Designing a minibinder against a bacterial biotin ligase

A binder at this site faces an exposed strand edge flanked by a surface where greasy and charged side chains lie close together. Covering the greasy ones generally pays, while burying a charge without a partner carries a cost. The target is biotin--[biotin carboxyl-carrier protein] ligase from Planctomycetota, possibly a single domain of it.

Target sequence: MSSEFSPRDCASGSPESLAPPDPIDPAALLAASGLATFEHSSEIVSTMERAREMAITVGLPLPAAIVADRQTFGRGQQGARWWQAPGSLAVSVVLGAVDAGTPAVPLAPQPIWSLACGVALAETLALLLPTVRPRVRWPNDIEVQGKKLAGILVETAPGDRVIFGIGVNTTGSAATAPIPLRTKLTTLPDLTGRPLPRQRVLAEFLPRFFQLLRAIAADPGVLQLRYRPLCALTGQVVTIHRGGTLLRGLCRGIAADGALLLDAETGPLRVHSGSLTDPADVWRGCEPA

Starting 63-residue binder: MKVYPTMEELREDLGEDAKKYSIIATPNAIFAASKEELKNRELFSRYFEPFENATPEEIRRYR

Co-folded model of the target and the binder:
């Protein structure tokens, strides 16, 4: 079976993808969100790279966020690339100890952080779009009907900072995606016939996200409780790729610490890291099909 | 670095040139920063902190 493009033919957006993005009003968004600093750029390499710079900027008030209309090199988990239509939501959020409260530092490993972000985002999308049934696909994806709508990347930074990179397909179509991705992702226009303004998503999401983080800090059981109705995997037999190891079982949800709970033939398993995606199938930008 | 009390005043001053800048909102002021200015690790203390408690009139006088 031949590829539809050569190894060196990296597709970029079409001329039609240059339509003006939906507006961002930085001051209005700051006022609505609970952010202390908000940055908007028309084009940047990635919001995650800019967020790393913000995290080490002396005295920058947190929480902070950076939105870009276009990323020239969007990043995913473990060297993957993040593709989205130009003008879709690309945001990174920088949090410090102030927003996490006192005791969060040692007990909040990355699975808890990405799941909390995913829960807040899925709840936000369900609120804004009652006909869309978003689910959290452990540990860091939002899906609708089995296709990826959003992705989350979490990094730590010096000074007990945490950075959340968030991409949501708020505009565009999967039909314009690189061919290997066209059957694996979806967009809000593909689902509902129209895009959703990024400003509306962020204004609803950020306060909900910050409140959820505070709630989890006060009662760790809150994550498990709010995740349960949103789990994409509960009741399904799943296979998790962890390094060279395959872990397979019936998913029962998550534990309070964010571990995926599987009933395998060998007995119960608690999975703290891994992916539902075969590493060979990960899109990395310009790879042949 | 350019500073404004409101987004309306920023848009009136910069128009379409606003795309050339990163627009940074803080509670009391809005900044238009070049890529070179964003790399300054003392960005807050040098450019933002002086306006933390500034009134709109004080910001306009700065310009």
């Amino acid at each position: 079976m031949s590829s539809e493009f050569s190894p060196r033919d990296c597709a970029s957006g079409s001329p039609e993808s240059l339509a003006p993005p939906d507006p961002i009003d930085p001051a209005a968004l700051l006022a609505a969100s609970g952010l202390a600093t908000f940055e908007h750029s028309s084009e940047i390499v990635s919001t995650m790279e800019r967020a790393r710079e913000m995290a080490i900027t002396v005295g920058l008030p947190l929480p902070a966020a950076i939105v870009a209309d276009r990323q020239t090199f969007g990043r995913g988990q473990q060297g993957a690339r993040w593709w989205q239509a130009p003008g879709s939501l690309a945001v990174s959020v920088v949090l410090g100890a102030v927003d996490a409260g006192t005791p969060a530092v040692p007990l909040a490993p990355q699975p808890i952080w990405s799941l909390a972000c995913g829960v807040a985002l899925a709840e936000t999308l369900a609120l804004l779009l009652p006909t869309v049934r978003p689910r959290v696909r452990w540990p860091n994806d939002i899906e609708v009907q089995g296709k990826k709508l959003a992705g989350i990347l979490v990094e730590t930074a010096p000074g007990d900072r945490v950075i959340f990179g968030i991409g949501v397909n708020t505009t565009g179509s999967a039909a314009t995606a690189p061919i290997p991705l066209r059957t694996k992702l979806t967009t809000l226009p593909d689902l509902t016939g129209r895009p959703l303004p990024r400003q509306r998503v962020l204004a609803e999401f950020l306060p909900r996200f910050f409140q959820l983080l505070r709630a989890i800090a006060a009662d760790p059981g809150v994550l498990q409780l709010r995740y349960r109705p949103l789990c994409a995997l509960t009741g399904q037999v799943v296979t998790i790729h962890r390094g060279g190891t395959l872990l397979r079982g019936l998913c029962r949800g998550i534990a309070a610490d964010g571990a995926l709970l599987l009933d395998a033939e060998t007995g119960p398993l608690r999975v703290h890291s891994g992916s539902l995606t075969d590493p060979a199938d990960v899109w990395r930008g310009c790879e042949p099909a | 670095m350019k500073v404004y009390p409101t987004m309306e005043e920023l848009r009136e001053d910069l128009g379409e040139d606003a795309k050339k800048y990163s627009i940074i909102a803080t509670p009391n002021a809005i900044f238009a920063a070049s890529k070179e200015e964003l790399k300054n690790r003392e960005l807050f203390s040098r450019y933002f902190e002086p306006f933390e408690n500034a009134t709109p009139e004080e910001i306009r006088r700065y310009r």

All structures and binding changes here come from computation, not from the lab. In the starting model, the binder's second strand pairs with the target's Phe38 and His40, and its fourth helix lies against the target's loop around Leu60. Each variant substitutes residues in the working design, the best binder so far, and replaces it only by ranking higher.

Binder Lys19, in the second helix, makes a backbone hydrogen bond to target Ser42. Binder Ala25, in the pairing strand, bonds to target Phe38 and rests against Pro26 and Leu30. Is binding lower or higher after Lys19Leu and Ala25Leu?

Result: Far lower, by prediction, with no reliable pose. Leucine may be too large for the alanine's space, though either substitution could be responsible.

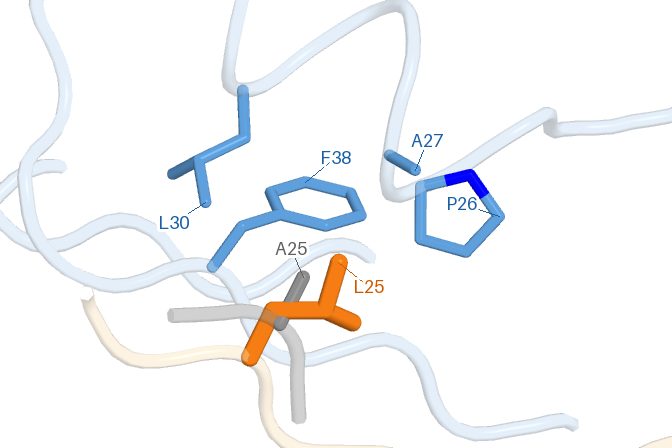
Ala25Leu near target Pro26, Ala27, Leu30 and Phe38, with the old side chain gray, the new one orange and target residues blue. Here and below, any dashes link polar atoms that lie close in one sampled model; some don't hold up in repeat predictions, and the text doesn't count them.

Binder Ser22, in the pairing strand, touches target Glu39 and hydrogen-bonds to Ser41. In the binder's fourth helix, Leu43 grazes target Thr57, and Phe44 lies against Gly59, Leu60 and Pro61. What would you expect Ser22Asn, Leu43Pro and Phe44Pro to do?

Result: Probably weaken binding, the model suggests. Asn22 bonds to both target Glu39 and Ser41, but Pro44 reaches only Thr57. Consecutive prolines, lacking backbone amide hydrogens, may distort the helix.

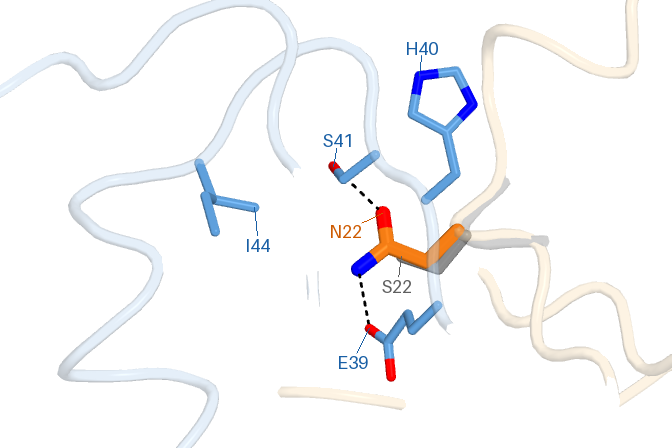
Ser22Asn beside target Glu39, His40 and Ser41.

Binder Ile23 pairs its backbone with target His40 and leans on Pro26, while binder Ser45, in the fourth helix, has no lasting contact. What happens if we go with Ile23Lys and Ser45Thr?

Result: Predicted binding is roughly unchanged. Lys23 keeps the backbone bond but leaves target Pro26, Thr45 brushes target Val58, and binder Arg11 loses its salt bridge to target Asp25. The pairing apparently survives a very different side chain.

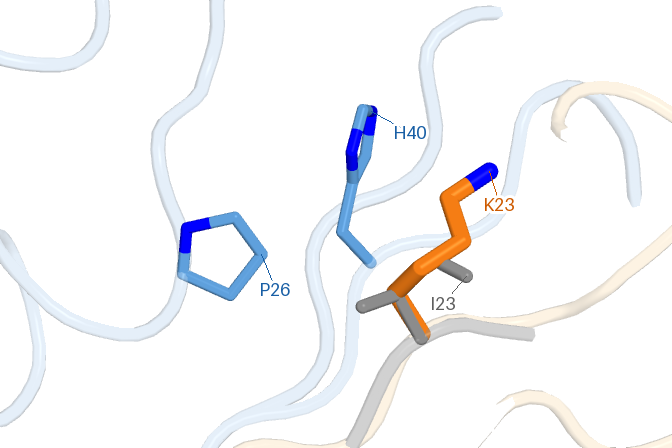
Ile23Lys beside target Pro26 and His40.

Binder Thr26, in the pairing strand, grazes target Leu30 and Ala36; binder Leu43 and Phe44 still face the target's Thr57 to Pro61 stretch. How should Thr26Ala, Leu43Gly and Phe44Tyr rank against the working design?

Result: Below it in predicted binding. Tyr44 hydrogen-bonds to target Glu39 and Arg50 but gives up Gly59 and Pro61. Glycine's flexibility may loosen the helix enough to outweigh the new bonds.

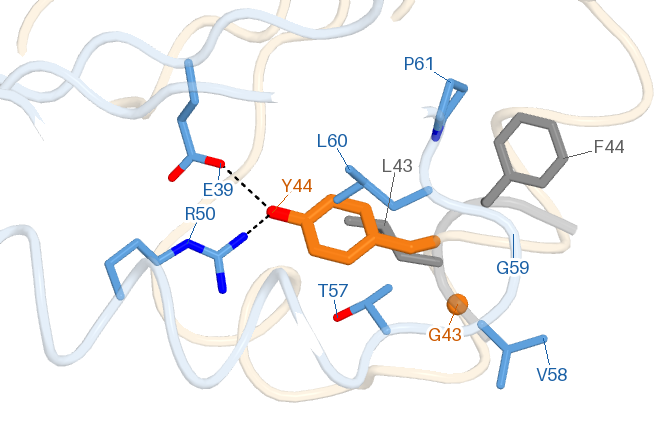
Phe44Tyr and Leu43Gly with target Glu39, Arg50 and Thr57 through Pro61.

Binder Pro27, in a loop, lightly touches target Leu30 and Ala36, and binder Phe44 covers target Gly59 to Pro61. Is binding lower or higher after Pro27Lys and Phe44Gln?

Result: Higher, by prediction, and this becomes the working design. Gln44 hydrogen-bonds to target Arg50, while Lys27 stays peripheral. Binder Thr26 and Phe48 gain contact with target Thr37 and Thr57, respectively. Glutamine's amide plausibly suits the charged arginine, but the two substitutions share the credit.

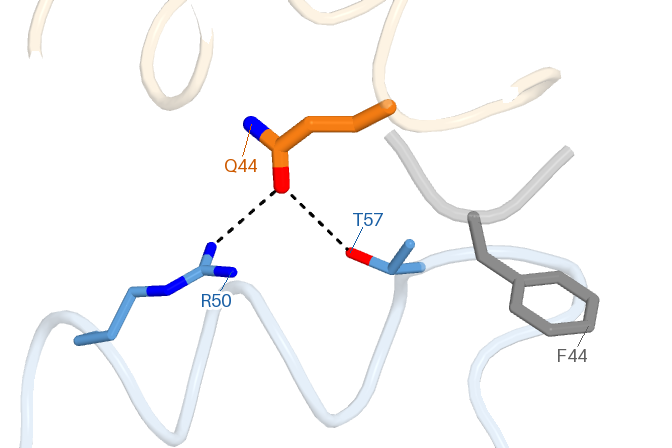
Phe44Gln near target Arg50 and Thr57, with the old binder laid onto the new pose.

Binder loop residues Asn28 and Ser34 have no lasting contacts, and binder Ser45 now brushes target Val58. What would you expect from Asn28Tyr, Ser34Asp and Ser45Gly?

Result: Probably weaker binding, according to the model. Tyr28 reaches target Pro61, but binder Gln44 loses target Arg50 and binder Phe48 loses Thr57. Glycine may unsettle the helix carrying both.

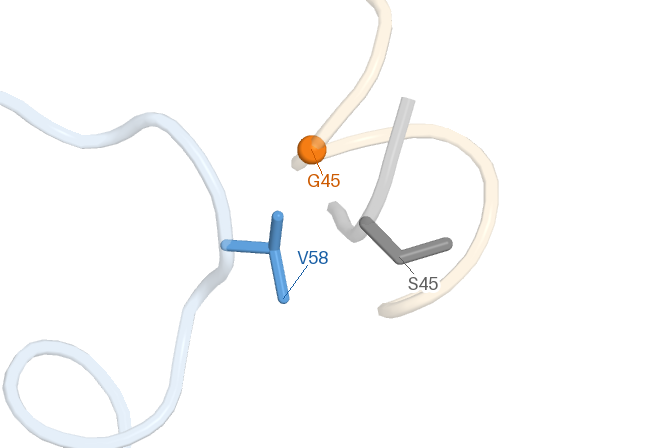
Ser45Gly beside target Val58.

Binder Arg11, in the first helix, forms a salt bridge with target Asp25, and binder Ile23 sits against target Pro26 and His40. What happens with Arg11Asp and Ile23Arg?

Result: Predicted binding improves, and both substitutions carry forward. The bridge disappears, but Arg23 keeps the old contacts and adds hydrogen bonds to target His40 and the backbone of target Ile24. Binder Ser45 now bonds to target Val58's backbone, binder Arg41 meets target Glu53, and binder Thr26 meets target Pro61. These gains may more than repay the loss.

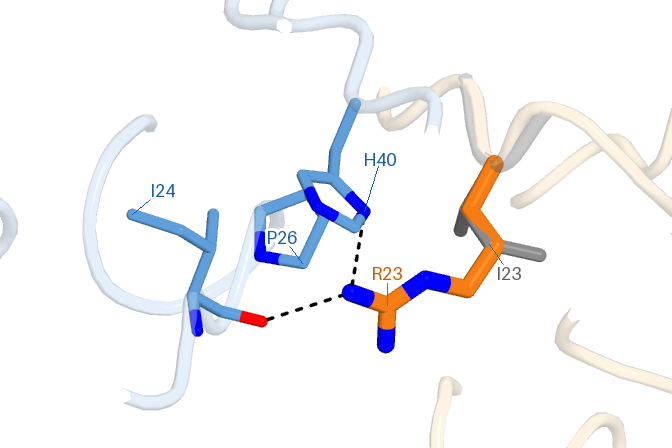
Ile23Arg with target Ile24, Pro26 and His40.

In the binder's fourth helix, Arg41 lies against target Glu53, Ile56 and Thr57, and Phe48 against target Thr57, Gly59 and Leu60. Where should Arg41Trp with Phe48Trp rank?

Result: Far below the working design in predicted binding. Both tryptophans touch the target's loop, but the bonds from binder Gln44 to target Arg50 and binder Ser45 to target Val58 vanish. The bulky rings may displace the helix.

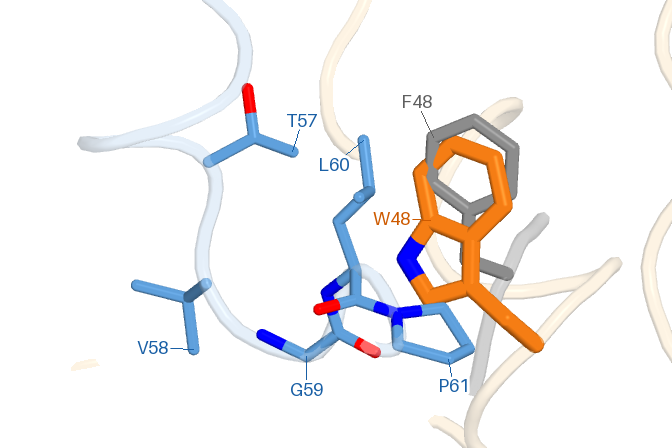
Phe48Trp with target Thr57 through Pro61.

Binder Lys27 skims target Leu30 and Ala36, while binder Ser45 nestles against target Val58 and bonds to its backbone. Is binding lower or higher after Lys27Tyr and Ser45Leu?

Result: Much lower, by prediction, and the model finds no convincing pose. Leucine lacks serine's hydroxyl and needs more room, a plausible cause, although the tyrosine may contribute.

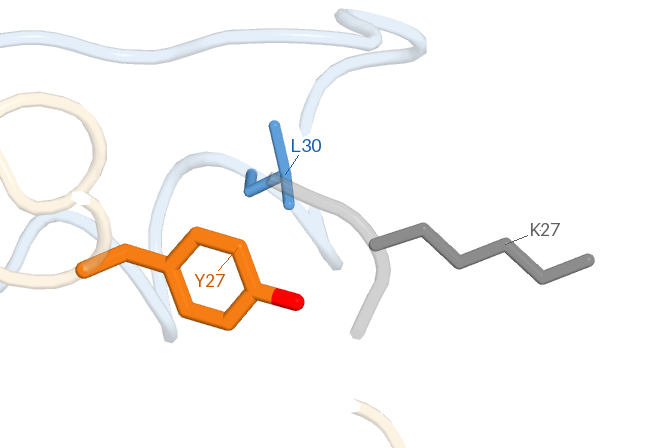
Lys27Tyr near target Leu30, with the variant laid onto the earlier design's pose.

Binder Lys39, in the third helix, has no lasting contact, and binder Gln44 bonds to target Arg50. What would you expect Lys39His and Gln44Gly to do?

Result: Probably weaken binding greatly, the model suggests. His39 hydrogen-bonds to target Glu53, but Gly44 merely grazes Thr57, and binder Arg41 loses target Glu53 and Thr57. Glycine likely costs both the bond to Arg50 and helix stability.

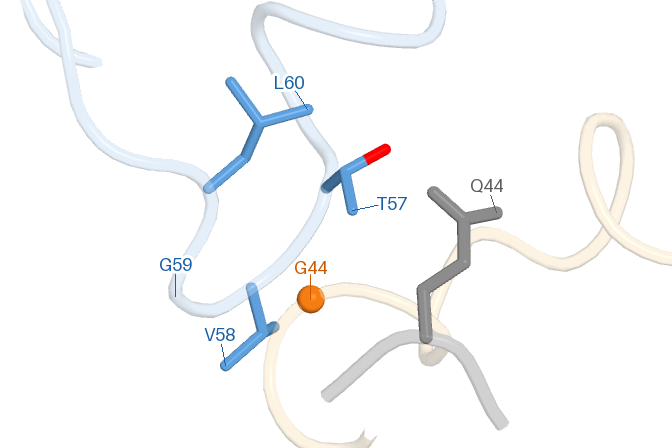
Gln44Gly near target Thr57 through Leu60, with the old binder laid onto the new pose.

Binder Tyr21, in a loop, brushes target His40; binder Lys39 makes no steady contact; and binder Arg41 rests on target Glu53, Ile56 and Thr57. What happens with Tyr21Glu, Lys39Tyr and Arg41Leu?

Result: Predicted binding gets far weaker, with no dependable pose. Removing two positive charges and adding a negative one may suit this glutamate-bearing surface poorly, but no single cause stands out.

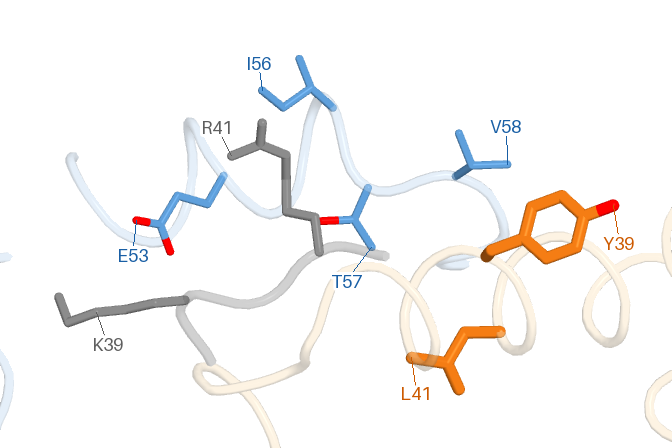
Arg41Leu and Lys39Tyr near target Glu53, Ile56, Thr57 and Val58, with the variant laid onto the earlier design's pose.

Binder Asp11 and Pro50, the latter in the fourth helix, lack steady contacts, while binder Arg23 engages target Ile24, Pro26 and His40. How should Asp11Arg, Arg23Ile and Pro50Lys rank?

Result: Above the working design in predicted binding, so all three are kept. Arg11 regains target Asp25, and Ile23 retains target Pro26 and the backbone bond to His40. These two reversions leave Pro50Lys as the only difference from an earlier, lower-ranked working design. Lys50 has no lasting contact, so contacts do not explain its benefit; removing proline may steady the helix.

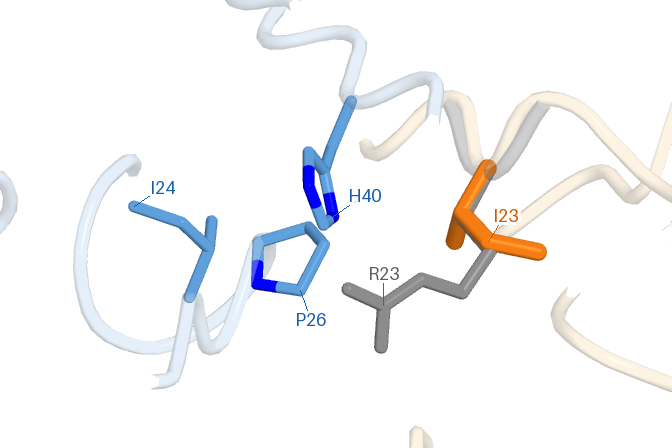
Arg23Ile with target Ile24, Pro26 and His40.

Binder Lys19 still has its backbone bond with target Ser42, and binder Phe48 covers target Thr57, Gly59 and Leu60. Is binding lower or higher after Lys19Arg and Phe48Gln?

Result: Neither; the prediction is essentially the same. Arg19 preserves the bond, and Gln48 still touches target Gly59 and Leu60, suggesting that an aromatic ring is optional there.

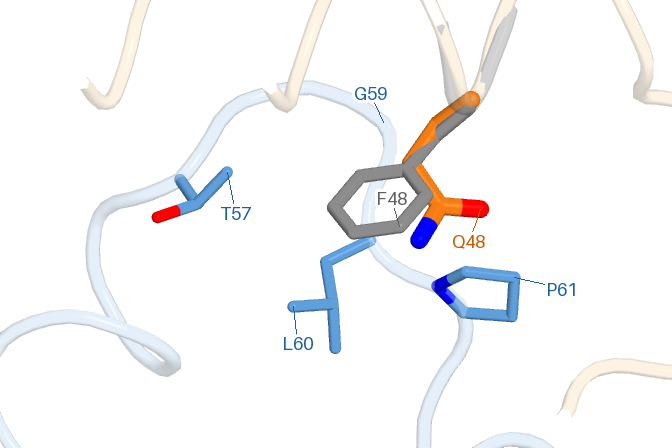
Phe48Gln with target Thr57, Gly59, Leu60 and Pro61.

Binder Ile24, in the pairing strand, rests against target Glu39, and binder Lys27 skims target Leu30 and Ala36. What would you expect from Ile24Tyr and Lys27Met?

Result: Probably weaker binding, by the model's estimate. Tyr24 keeps target Glu39 and adds a hydrogen bond to Arg50, while Met27 stays peripheral. Binder Thr26 loses target Thr37, but other contacts are gained, leaving the decline unexplained.

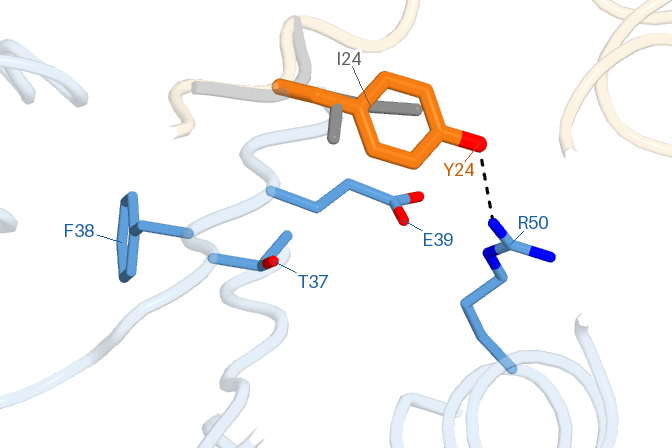
Ile24Tyr with target Thr37, Phe38, Glu39 and Arg50.

Binder Ile23 meets target Pro26 and His40, binder Arg41 now forms a salt bridge with target Glu53, and binder Ser45 bonds to target Val58. What happens with Ile23Leu, Arg41Gln and Ser45Thr?

Result: Nothing much changes in predicted binding. Leu23 and Thr45 reproduce the old contacts, the threonine presumably through its hydroxyl. Gln41 only brushes the target, so the bridge seems dispensable in this combination.

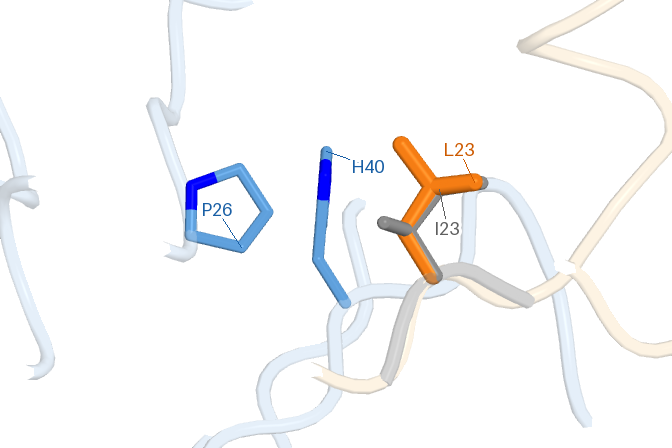
Ile23Leu beside target Pro26 and His40.

Binder Ile30, in the third strand, grazes target Ala27; binder Leu38, in the third helix, grazes target Glu39 and Arg50; and binder Ser45 bonds to target Val58. Where should Ile30Val, Leu38Val and Ser45Tyr rank?

Result: Below the working design in predicted binding. Val38 gains a backbone hydrogen bond with target Arg50, but Tyr45 touches target Val58 without bonding to it. Its hydroxyl probably sits too far out to replace serine's.

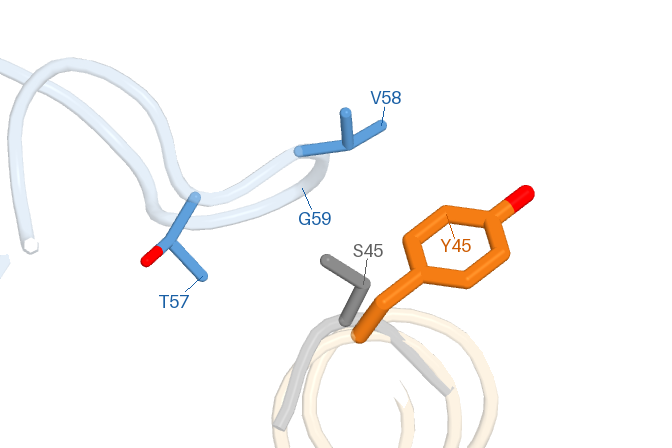
Ser45Tyr with target Thr57, Val58 and Gly59.

The best design overall carries Pro27Lys, Phe44Gln and Pro50Lys. It is predicted to bind far better than the start, with a confidently modelled interface.

Final binder: MKVYPTMEELREDLGEDAKKYSIIATKNAIFAASKEELKNRELQSRYFEKFENATPEEIRRYR

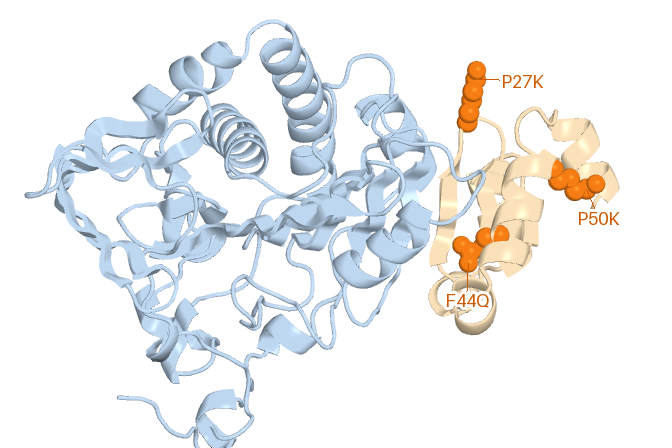
The whole final complex, with the target pale blue, the binder pale orange and side chains that differ from the start as orange spheres.

For this target, the predictions favor a binder strand paired through positions 23 and 25 with target His40 and Phe38. Position 25 is safest small and 24 as isoleucine, while 23 accepts isoleucine, leucine or a long basic side chain. Binder Ser22 and Lys19 extend the hydrogen bonding to target Ser41 and Ser42. Binder Arg11 offers target Asp25 a useful but apparently replaceable partner.

On the binder's fourth helix, the predictions favor glutamine at 44 for target Arg50, serine or threonine at 45 for target Val58's backbone, arginine or glutamine at 41 near target Glu53, and phenylalanine or glutamine at 48 over target Leu60. Although most substitutions were assessed only in combination, the pattern argues against glycine or proline in this helix, and against large hydrophobic side chains at binder positions 25, 41 and 45.